# Editing a helical minibinder against a PEBP-like protein

The starting design is a 64-residue minibinder that lays two helices against its target, a PEBP-like protein from leotiomyceta. All structures and binding effects described here are computed predictions, not measurements.

Target sequence: MLTKIIVALALLSFARAQTPEGFVPSVSSQLDVLFGTKAVSPPGMSLTKAETAKQPIIGTNETLTGTYLFMMIDLDVPASFTNPSSGPRRTNLHAMVQDFKPDGQTSAAGVQTLASTAKTPVAYIGPAPPAETPPHPHRYVTLLFEQPEGFAVPESQKSQIRQKIGFNVTTFIEAAALKAPVAGNYFTVSG

Starting design: MTPADRREYNAILRMYLDAARELAEALQEGPSPEADERRALALAAYQRNLTYYEFAVEKFLGGQ

Folding the sequences together gives this model.
């Protein structure tokens, strides 16, 4: 009896989230994210501003055949820059890049890569968190979504993607009729 | 706006202006891998601080 319960609990622990604890939506499939030669593994890996200055190569272990939407979101923008420890952290939308498709390439790690020439609706802006005392690393979540046929930013969402600060991903998912993310990851950068 | 709001607005404005100055300086450097890296970092900081400043204008000045 007890041994079977322990095994069941251990099997449940194998389903690991690829995004920070408490982040919604959760996702169990890892998005492969490559900055130059550095892969983000495990999720939460610490990287530098210089390493993350340019849009990463992304990919998956799975064979993908459609069109995909990439997002990157900073979770740790201070509510006050004069007192960064005060109040809850806010989001900042760093990327929403459409039209990712399998490019027929495989990375050195054997991952099927995706490519896009788009810079819309939100072109990649590299992490550049300000220094804080004491240091507070910012968490950058990366998500991959199936892109629906005829994807465009819903009118109701244009204000929040322009503003970027306070971006609410679940509101966007609902308005744009996106399915749950197919893959995710995250990393940290300090100021 | 309140004195606290003015301090916050002014801090964000200063961050933006400092990032703009640093970008302008980085853009004048000659080509090298180190200069290319400094330009990329300065651009990212400028774009982020511009985002913060535009949000602050809306929040503190009501410019919708």
């Amino acid at each position: 009896m007890l041994t079977k319960i322990i095994v069941a609990l251990a099997l449940l622990s194998f389903a690991r989230a690829q995004t920070p604890e408490g982040f919604v939506p959760s996702v169990s499939s890892q998005l492969d994210v490559l900055f130059g030669t550095k892969a983000v593994s495990p999720p939460g890996m610490s990287l530098t501003k210089a390493e993350t200055a340019k849009q990463p190569i992304i990919g998956t272990n799975e064979t993908l055949t459609g069109t995909y939407l990439f997002m990157m979101i900073d979770l740790d923008v201070p509510a006050s820059f004069t007192n960064p420890s005060s109040g809850p952290r806010r989001t900042n939308l760093h990327a929403m890049v459409q039209d990712f498709k399998p490019d027929g390439q495989t990375s050195a790690a054997g991952v099927q890569t995706l490519a896009s020439t788009a810079k819309t609706p939100v072109a990649y802006i590299g992490p550049a968190p300000p220094a804080e005392t004491p240091p507070h690393p910012h968490r950058y979540v990366t998500l991959l979504f199936e892109q629906p046929e005829g994807f465009a930013v819903p009118e109701s969402q244009k204000s929040q993607i322009r503003q970027k600060i306070g971006f609410n991903v679940t509101t966007f998912i609902e308005a744009a009729a996106l399915k749950a993310p197919v893959a995710g990851n995250y990393f940290t950068v300090s100021g | 706006m309140t004195p606290a709001d003015r301090r916050e607005y002014n801090a964000i404005l200063r961050m933006y202006l400092d990032a703009a100055r640093e970008l302008a300086e980085a853009l004048q450097e000659g080509p090298s891998p180190e200069a290319d890296e400094r330009r990329a970092l300065a651009l990212a900081a400028y774009q982020r601080n511009l985002t913060y400043y535009e949000f602050a204008v809306e929040k503190f000045l009501g410019g919708q």

The binder's first helix meets a target loop: E8 hydrogen-bonds with the target's S80 to T82 stretch, while I12 and M15 lean against target F81.

The second helix covers more ground. At one end, E37 and L41 rest on a helical patch around target A50. In the middle, A44, Q47 and R48 follow the target loop from I125 to P130. Farther along, T51, Y52 and F55 gather around target I165, and K59 lies near the similarly charged target R90.

## Round 1: A44->S/R48->W

The paired edit A44->S/R48->W scores above the starting design. Binder R48 hydrogen-bonds to the backbone of target A128 and touches P130. Tryptophan gives up those interactions but stays against A128 and spreads over target V77, N92 and I165. Binder Y52 also gains a hydrogen bond to target R90, while serine, like alanine, sits against target G126.

Covering a largely nonpolar patch with an indole is a plausible benefit, though neither edit is tested alone. The pair is kept, giving the working design.

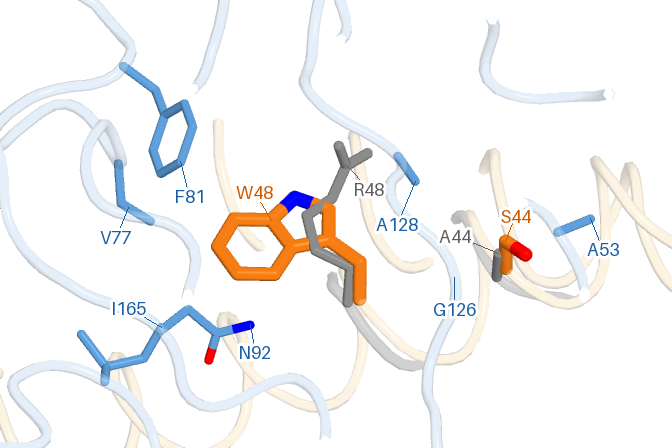
R48->W and A44->S near target V77, N92, G126, A128 and I165, with old side chains gray, new ones orange and target residues blue. In every panel, a dashed line is a polar contact in that particular model; only those that persist from model to model count as bonds in the text.

## Round 2: I12->A/E37->R

With I12->A/E37->R, the binder scores about level with the working design. Alanine loses isoleucine's contact with target F81, and arginine only grazes target A50, where glutamate rests. Binder E8 adds contact with target T82, and binder Y52 loses its hydrogen bond to target R90. Neither original side chain seems essential, unless the edits offset each other. Neither edit is kept.

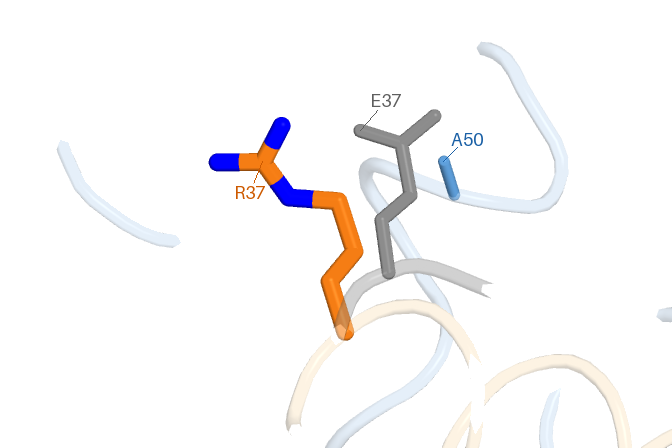
E37->R beside target A50.

## Round 3: T51->I

T51->I brings a predicted gain. Both side chains lie against target K164 and I165, and binder W48 now also reaches target F81. Isoleucine keeps threonine's branched shape but replaces its hydroxyl with hydrocarbon, which probably better suits I165 and the aliphatic stem of K164. The edit joins the working design.

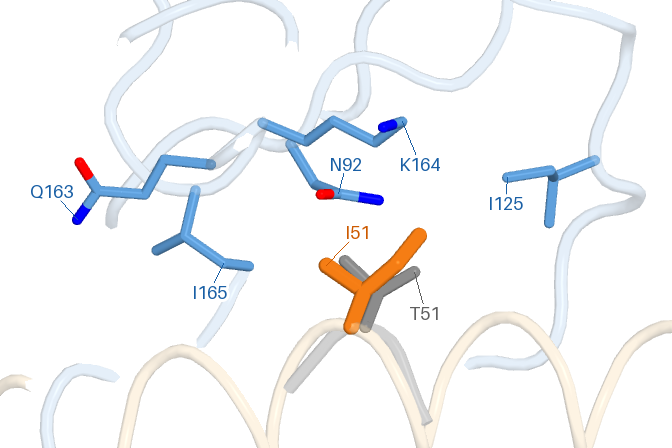
T51->I among target N92, I125, Q163, K164 and I165.

## Round 4: Q47->D

Q47->D leaves the prediction essentially unchanged. Aspartate touches target I125, as glutamine does, despite being shorter and charged. This contact appears undemanding, at least between these polar side chains, and the working design retains Q47.

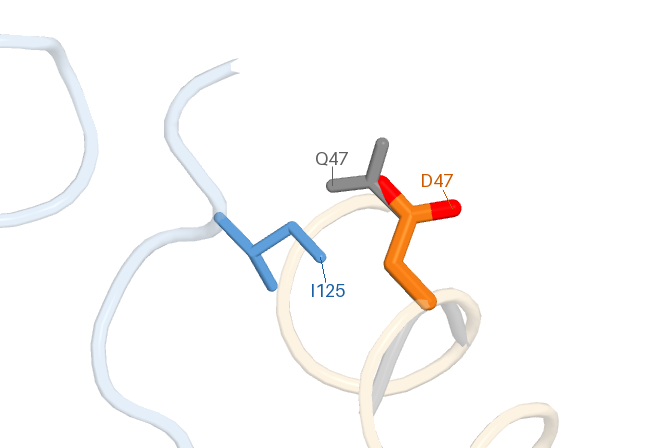
Q47->D next to target I125.

## Round 5: F55->L

F55->L scores far below the working design. The phenyl ring spans target R90, Q163 and I165, whereas leucine reaches only I165. Binder Y52 gains a hydrogen bond to the backbone of target P78, and binder K59 is no longer close to R90, but neither change compensates. Hydrophobicity alone seems insufficient here, and F55 stays.

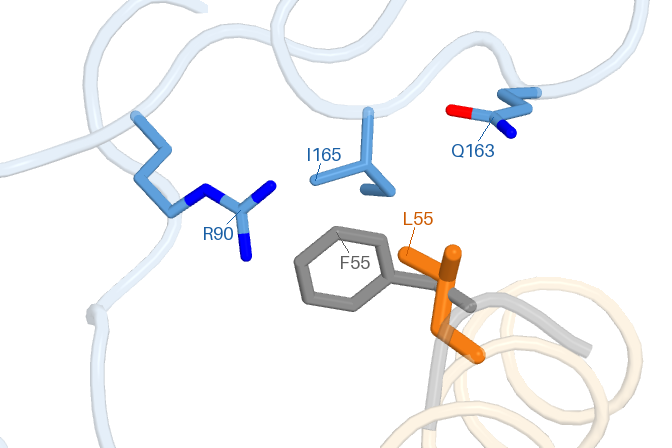
F55->L with target R90, Q163 and I165.

## Round 6: A45->L/F55->A

The combination A45->L/F55->A gives a predicted loss and is dropped. Alanine at 55 leaves target R90 and Q163 and scarcely reaches I165, while leucine at 45 firms up a glancing contact with target A128. Binder Y52 gains a hydrogen bond to target N92, and binder E37 leaves target A50.

Losing the ring is again the likely cost. The loss is smaller than with F55->L, but the pairing prevents crediting that to L45.

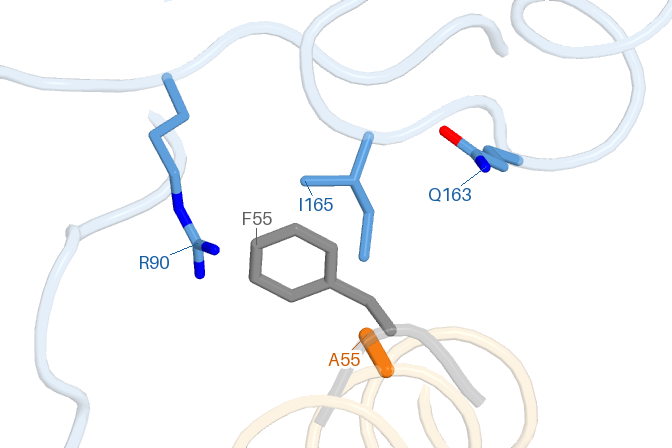
F55->A with target R90, Q163 and I165.

## Round 7: F55->Y

F55->Y scores on a par with the working design. Tyrosine remains against target R90 and I165, giving up Q163 while adding a hydrogen bond to R90. Set beside leucine and alanine, this suggests that the broad aromatic ring is what matters, with no net benefit from the hydroxyl. Phenylalanine is retained.

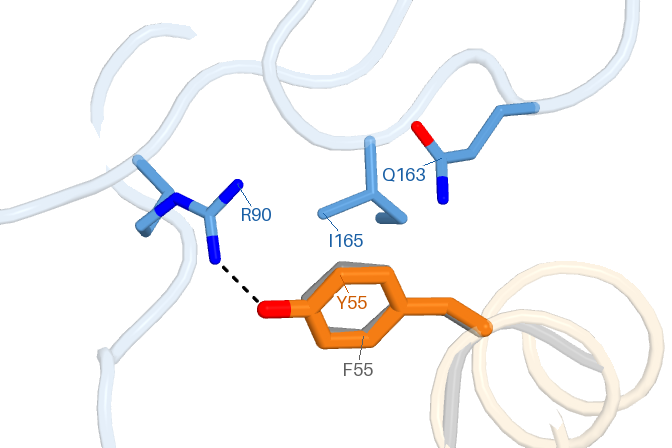
F55->Y beside target R90, Q163 and I165.

## Round 8: R7->Y/E8->N

R7->Y/E8->N scores below the working design. Binder E8 hydrogen-bonds to target S80 and T82 and to the backbone of F81 and T82; asparagine preserves only the bond to F81. Tyrosine at 7 settles against T82, which arginine merely brushes.

A carboxylate with glutamate's reach can accept hydrogen bonds from both hydroxyls and backbone amides. Its removal is the likelier cause, although the edits are not separated, and neither goes forward.

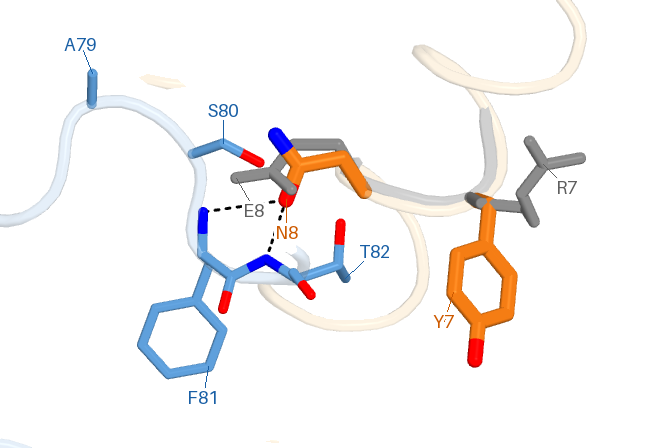
E8->N and R7->Y along target A79, S80, F81 and T82.

## Round 9: S44->D

The result of S44->D is a predicted loss. Aspartate maintains serine's contact with target G126 and even adds a hydrogen bond to its backbone, so the contacts do not explain the outcome. Perhaps stripping water from a charge so close to the loop costs more than the bond returns. S44 stays.

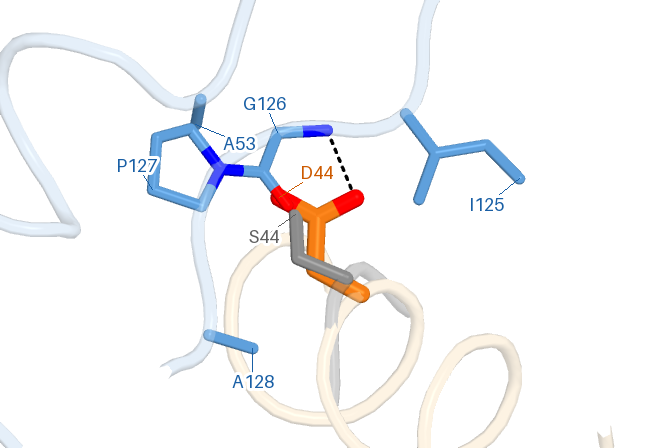
S44->D near target A53 and the loop from I125 to A128.

## Round 10: I12->F

I12->F produces a large predicted loss and is discarded. Phenylalanine touches target F81, just as isoleucine does, but binder E8 no longer nestles against that residue. Since alanine is tolerated here in round 2, excess bulk is a reasonable suspect: the ring may disturb how the first helix meets the loop.

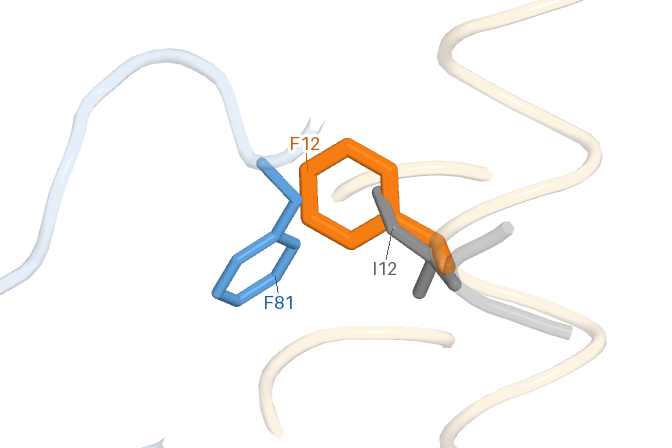
I12->F beside target F81.

## Round 11: I51->V

I51->V makes no appreciable difference to the prediction. Valine keeps the contacts with target K164 and I165. Being close to threonine in size, it supports the idea that round 3's gain comes from nonpolar character more than added length. The working design keeps I51.

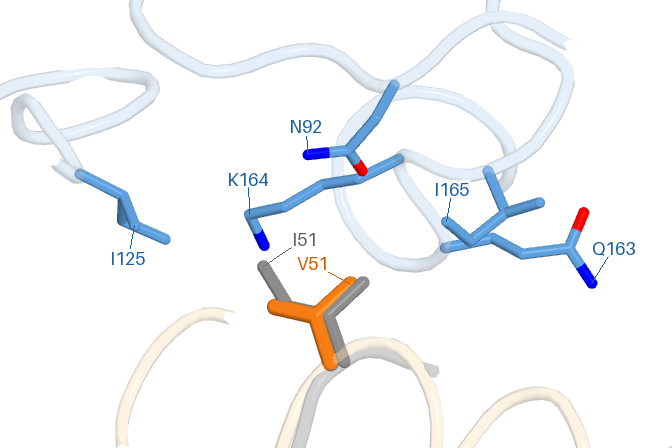
I51->V among target N92, I125, Q163, K164 and I165.

## Round 12: I51->Y

With I51->Y, the binder scores far below the working design. Tyrosine still meets target K164 but exchanges I165 for I125, while binder S44 gains a hydrogen bond to the backbone of target G126. The ring is probably too large for the space beside I165, and the edit is set aside.

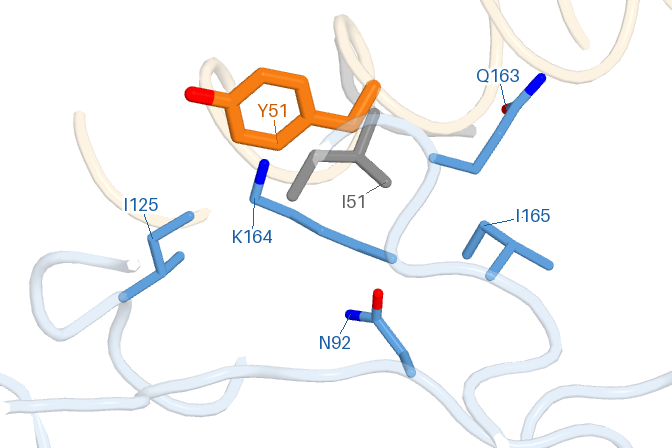
I51->Y with target I125, K164 and I165.

## Round 13: I51->R

I51->R leads to a large predicted loss. Arginine retains target K164 and I165, adds I125, and hydrogen-bonds to N92 and the backbone of L93. Elsewhere, binder M15 reaches target P130 and binder L41 leaves target A50.

The new contacts come with a positive charge close to K164. Repulsion and the confinement of a long, charged side chain plausibly outweigh them, and I51 stays.

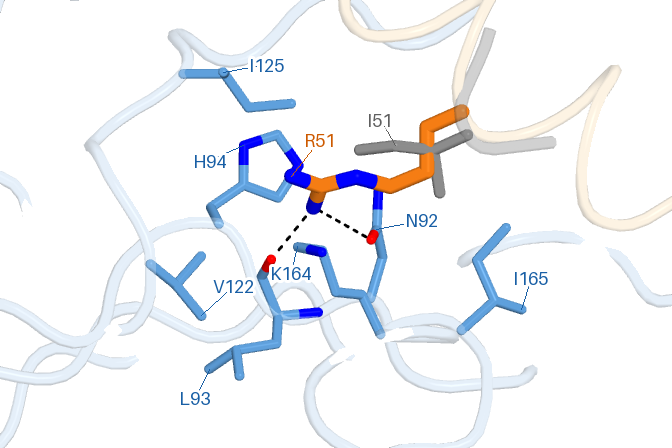
I51->R among target N92, L93, I125, K164 and I165.

## Round 14: A40->D/A45->L

A40->D/A45->L scores below the working design. The binder's alanines only skim target A53 and A128, respectively. Aspartate forms a salt bridge with target K54 and leucine rests on A128, while binder L41 loses target A50.

The added contacts do not account for the loss, though exposed salt bridges often contribute little. A45->L has now appeared in two losing pairs, but never alone, so blame remains uncertain. Both alanines stay.

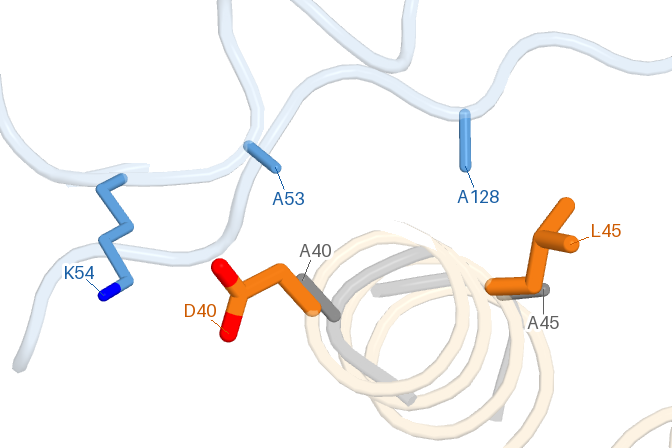
A40->D and A45->L with target A53, K54 and A128.

## Round 15: E37->F

E37->F comes out as a predicted loss and is not kept. Either side chain touches target A50, and binder Y52 gains a hydrogen bond to the backbone of target P78, so the contacts offer no clear cause. With glutamate and arginine both apparently acceptable, this peripheral position may prefer a side chain that is comfortable in water.

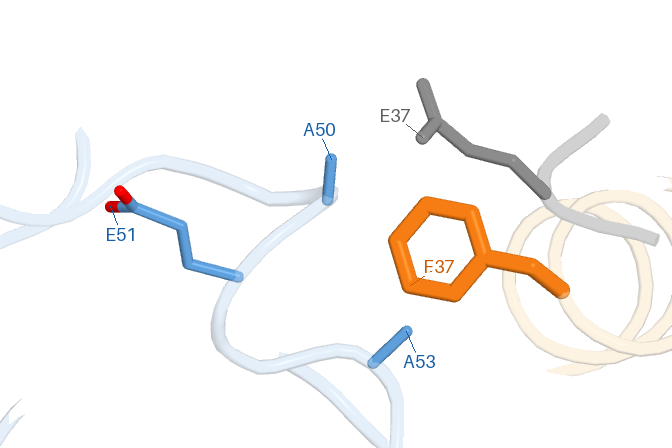
E37->F near target A50, E51 and A53.

## Round 16: I51->E

I51->E scores far below the working design. Glutamate makes a salt bridge with target K164 but loses isoleucine's contact with I165. Binder S44 gains a hydrogen bond to the backbone of target A53, and binder E37 leaves target A50. Charges of both signs now fare badly at 51, which points to a site that favors compact hydrocarbon despite the nearby lysine. I51 is retained.

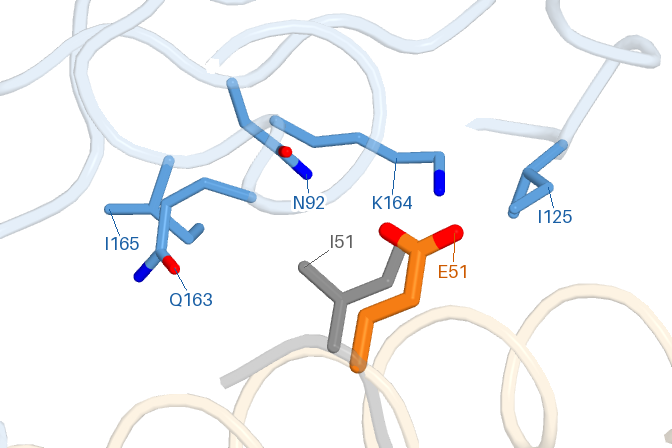
I51->E among target N92, I125, Q163, K164 and I165.

## Round 17: Y52->N

Y52->N yields a predicted gain and enters the working design. Tyrosine touches target V77, F81 and I165; asparagine keeps F81 and I165, and binder F55 loses its contact with target R90. This thinner set of contacts does not explain the improvement. One possibility is that, with binder W48 already covering V77, a smaller neighbor eases crowding.

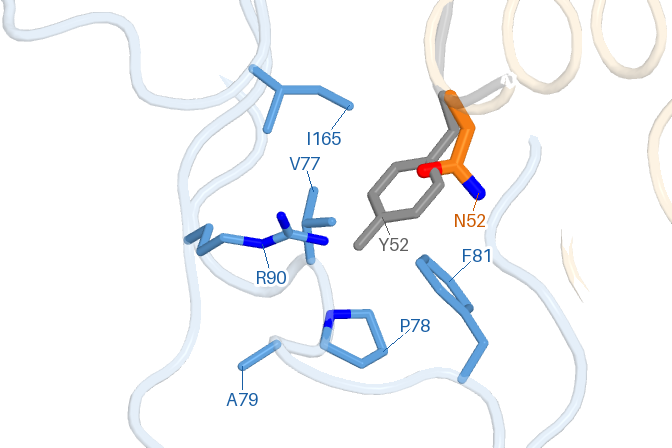
Y52->N with target V77, F81, R90 and I165.

## The final design

The best design carries A44->S/R48->W/T51->I/Y52->N. It scores far above the starting design, and its interface is predicted with confidence.

Final sequence: MTPADRREYNAILRMYLDAARELAEALQEGPSPEADERRALALSAYQWNLINYEFAVEKFLGGQ

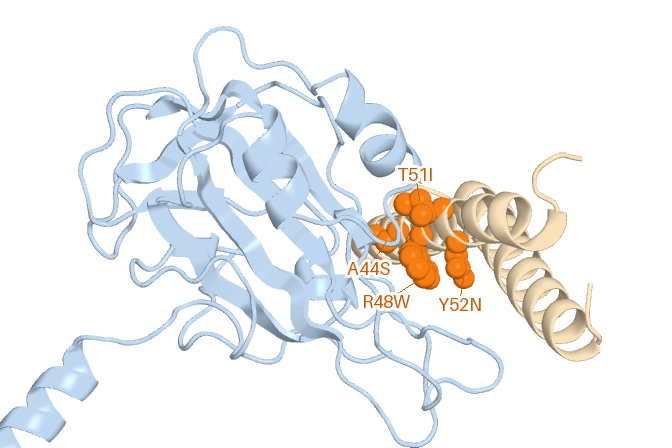
The final complex, with the target pale blue, the binder pale orange and side chains that differ from the start as orange spheres.

## What this target wants from a binder

The predictions favor a mostly nonpolar cluster around target I165, supplied by binder positions 48, 51 and 55. Tryptophan at 48, introduced together with serine at 44, bridges from there to target V77, F81 and A128. Position 51 does best with a compact, branched hydrophobe, isoleucine or valine, and 55 with an aromatic ring, phenylalanine or tyrosine. Within this cluster, asparagine is preferred to tyrosine at 52.

On the first helix, the predictions favor keeping E8 and its hydrogen bonds to the target's S80 to T82 loop, with a modest side chain at 12. Binder position 47 accepts either glutamine or aspartate.

The largest predicted losses come from tyrosine or a charge at 51, leucine at 55 and phenylalanine at 12. Aspartate at 44 and phenylalanine at 37 are also best avoided. An added hydrogen bond or salt bridge is a poor guide on this surface, where modelled binding seems to depend more on whether a side chain's size and polarity suit its site.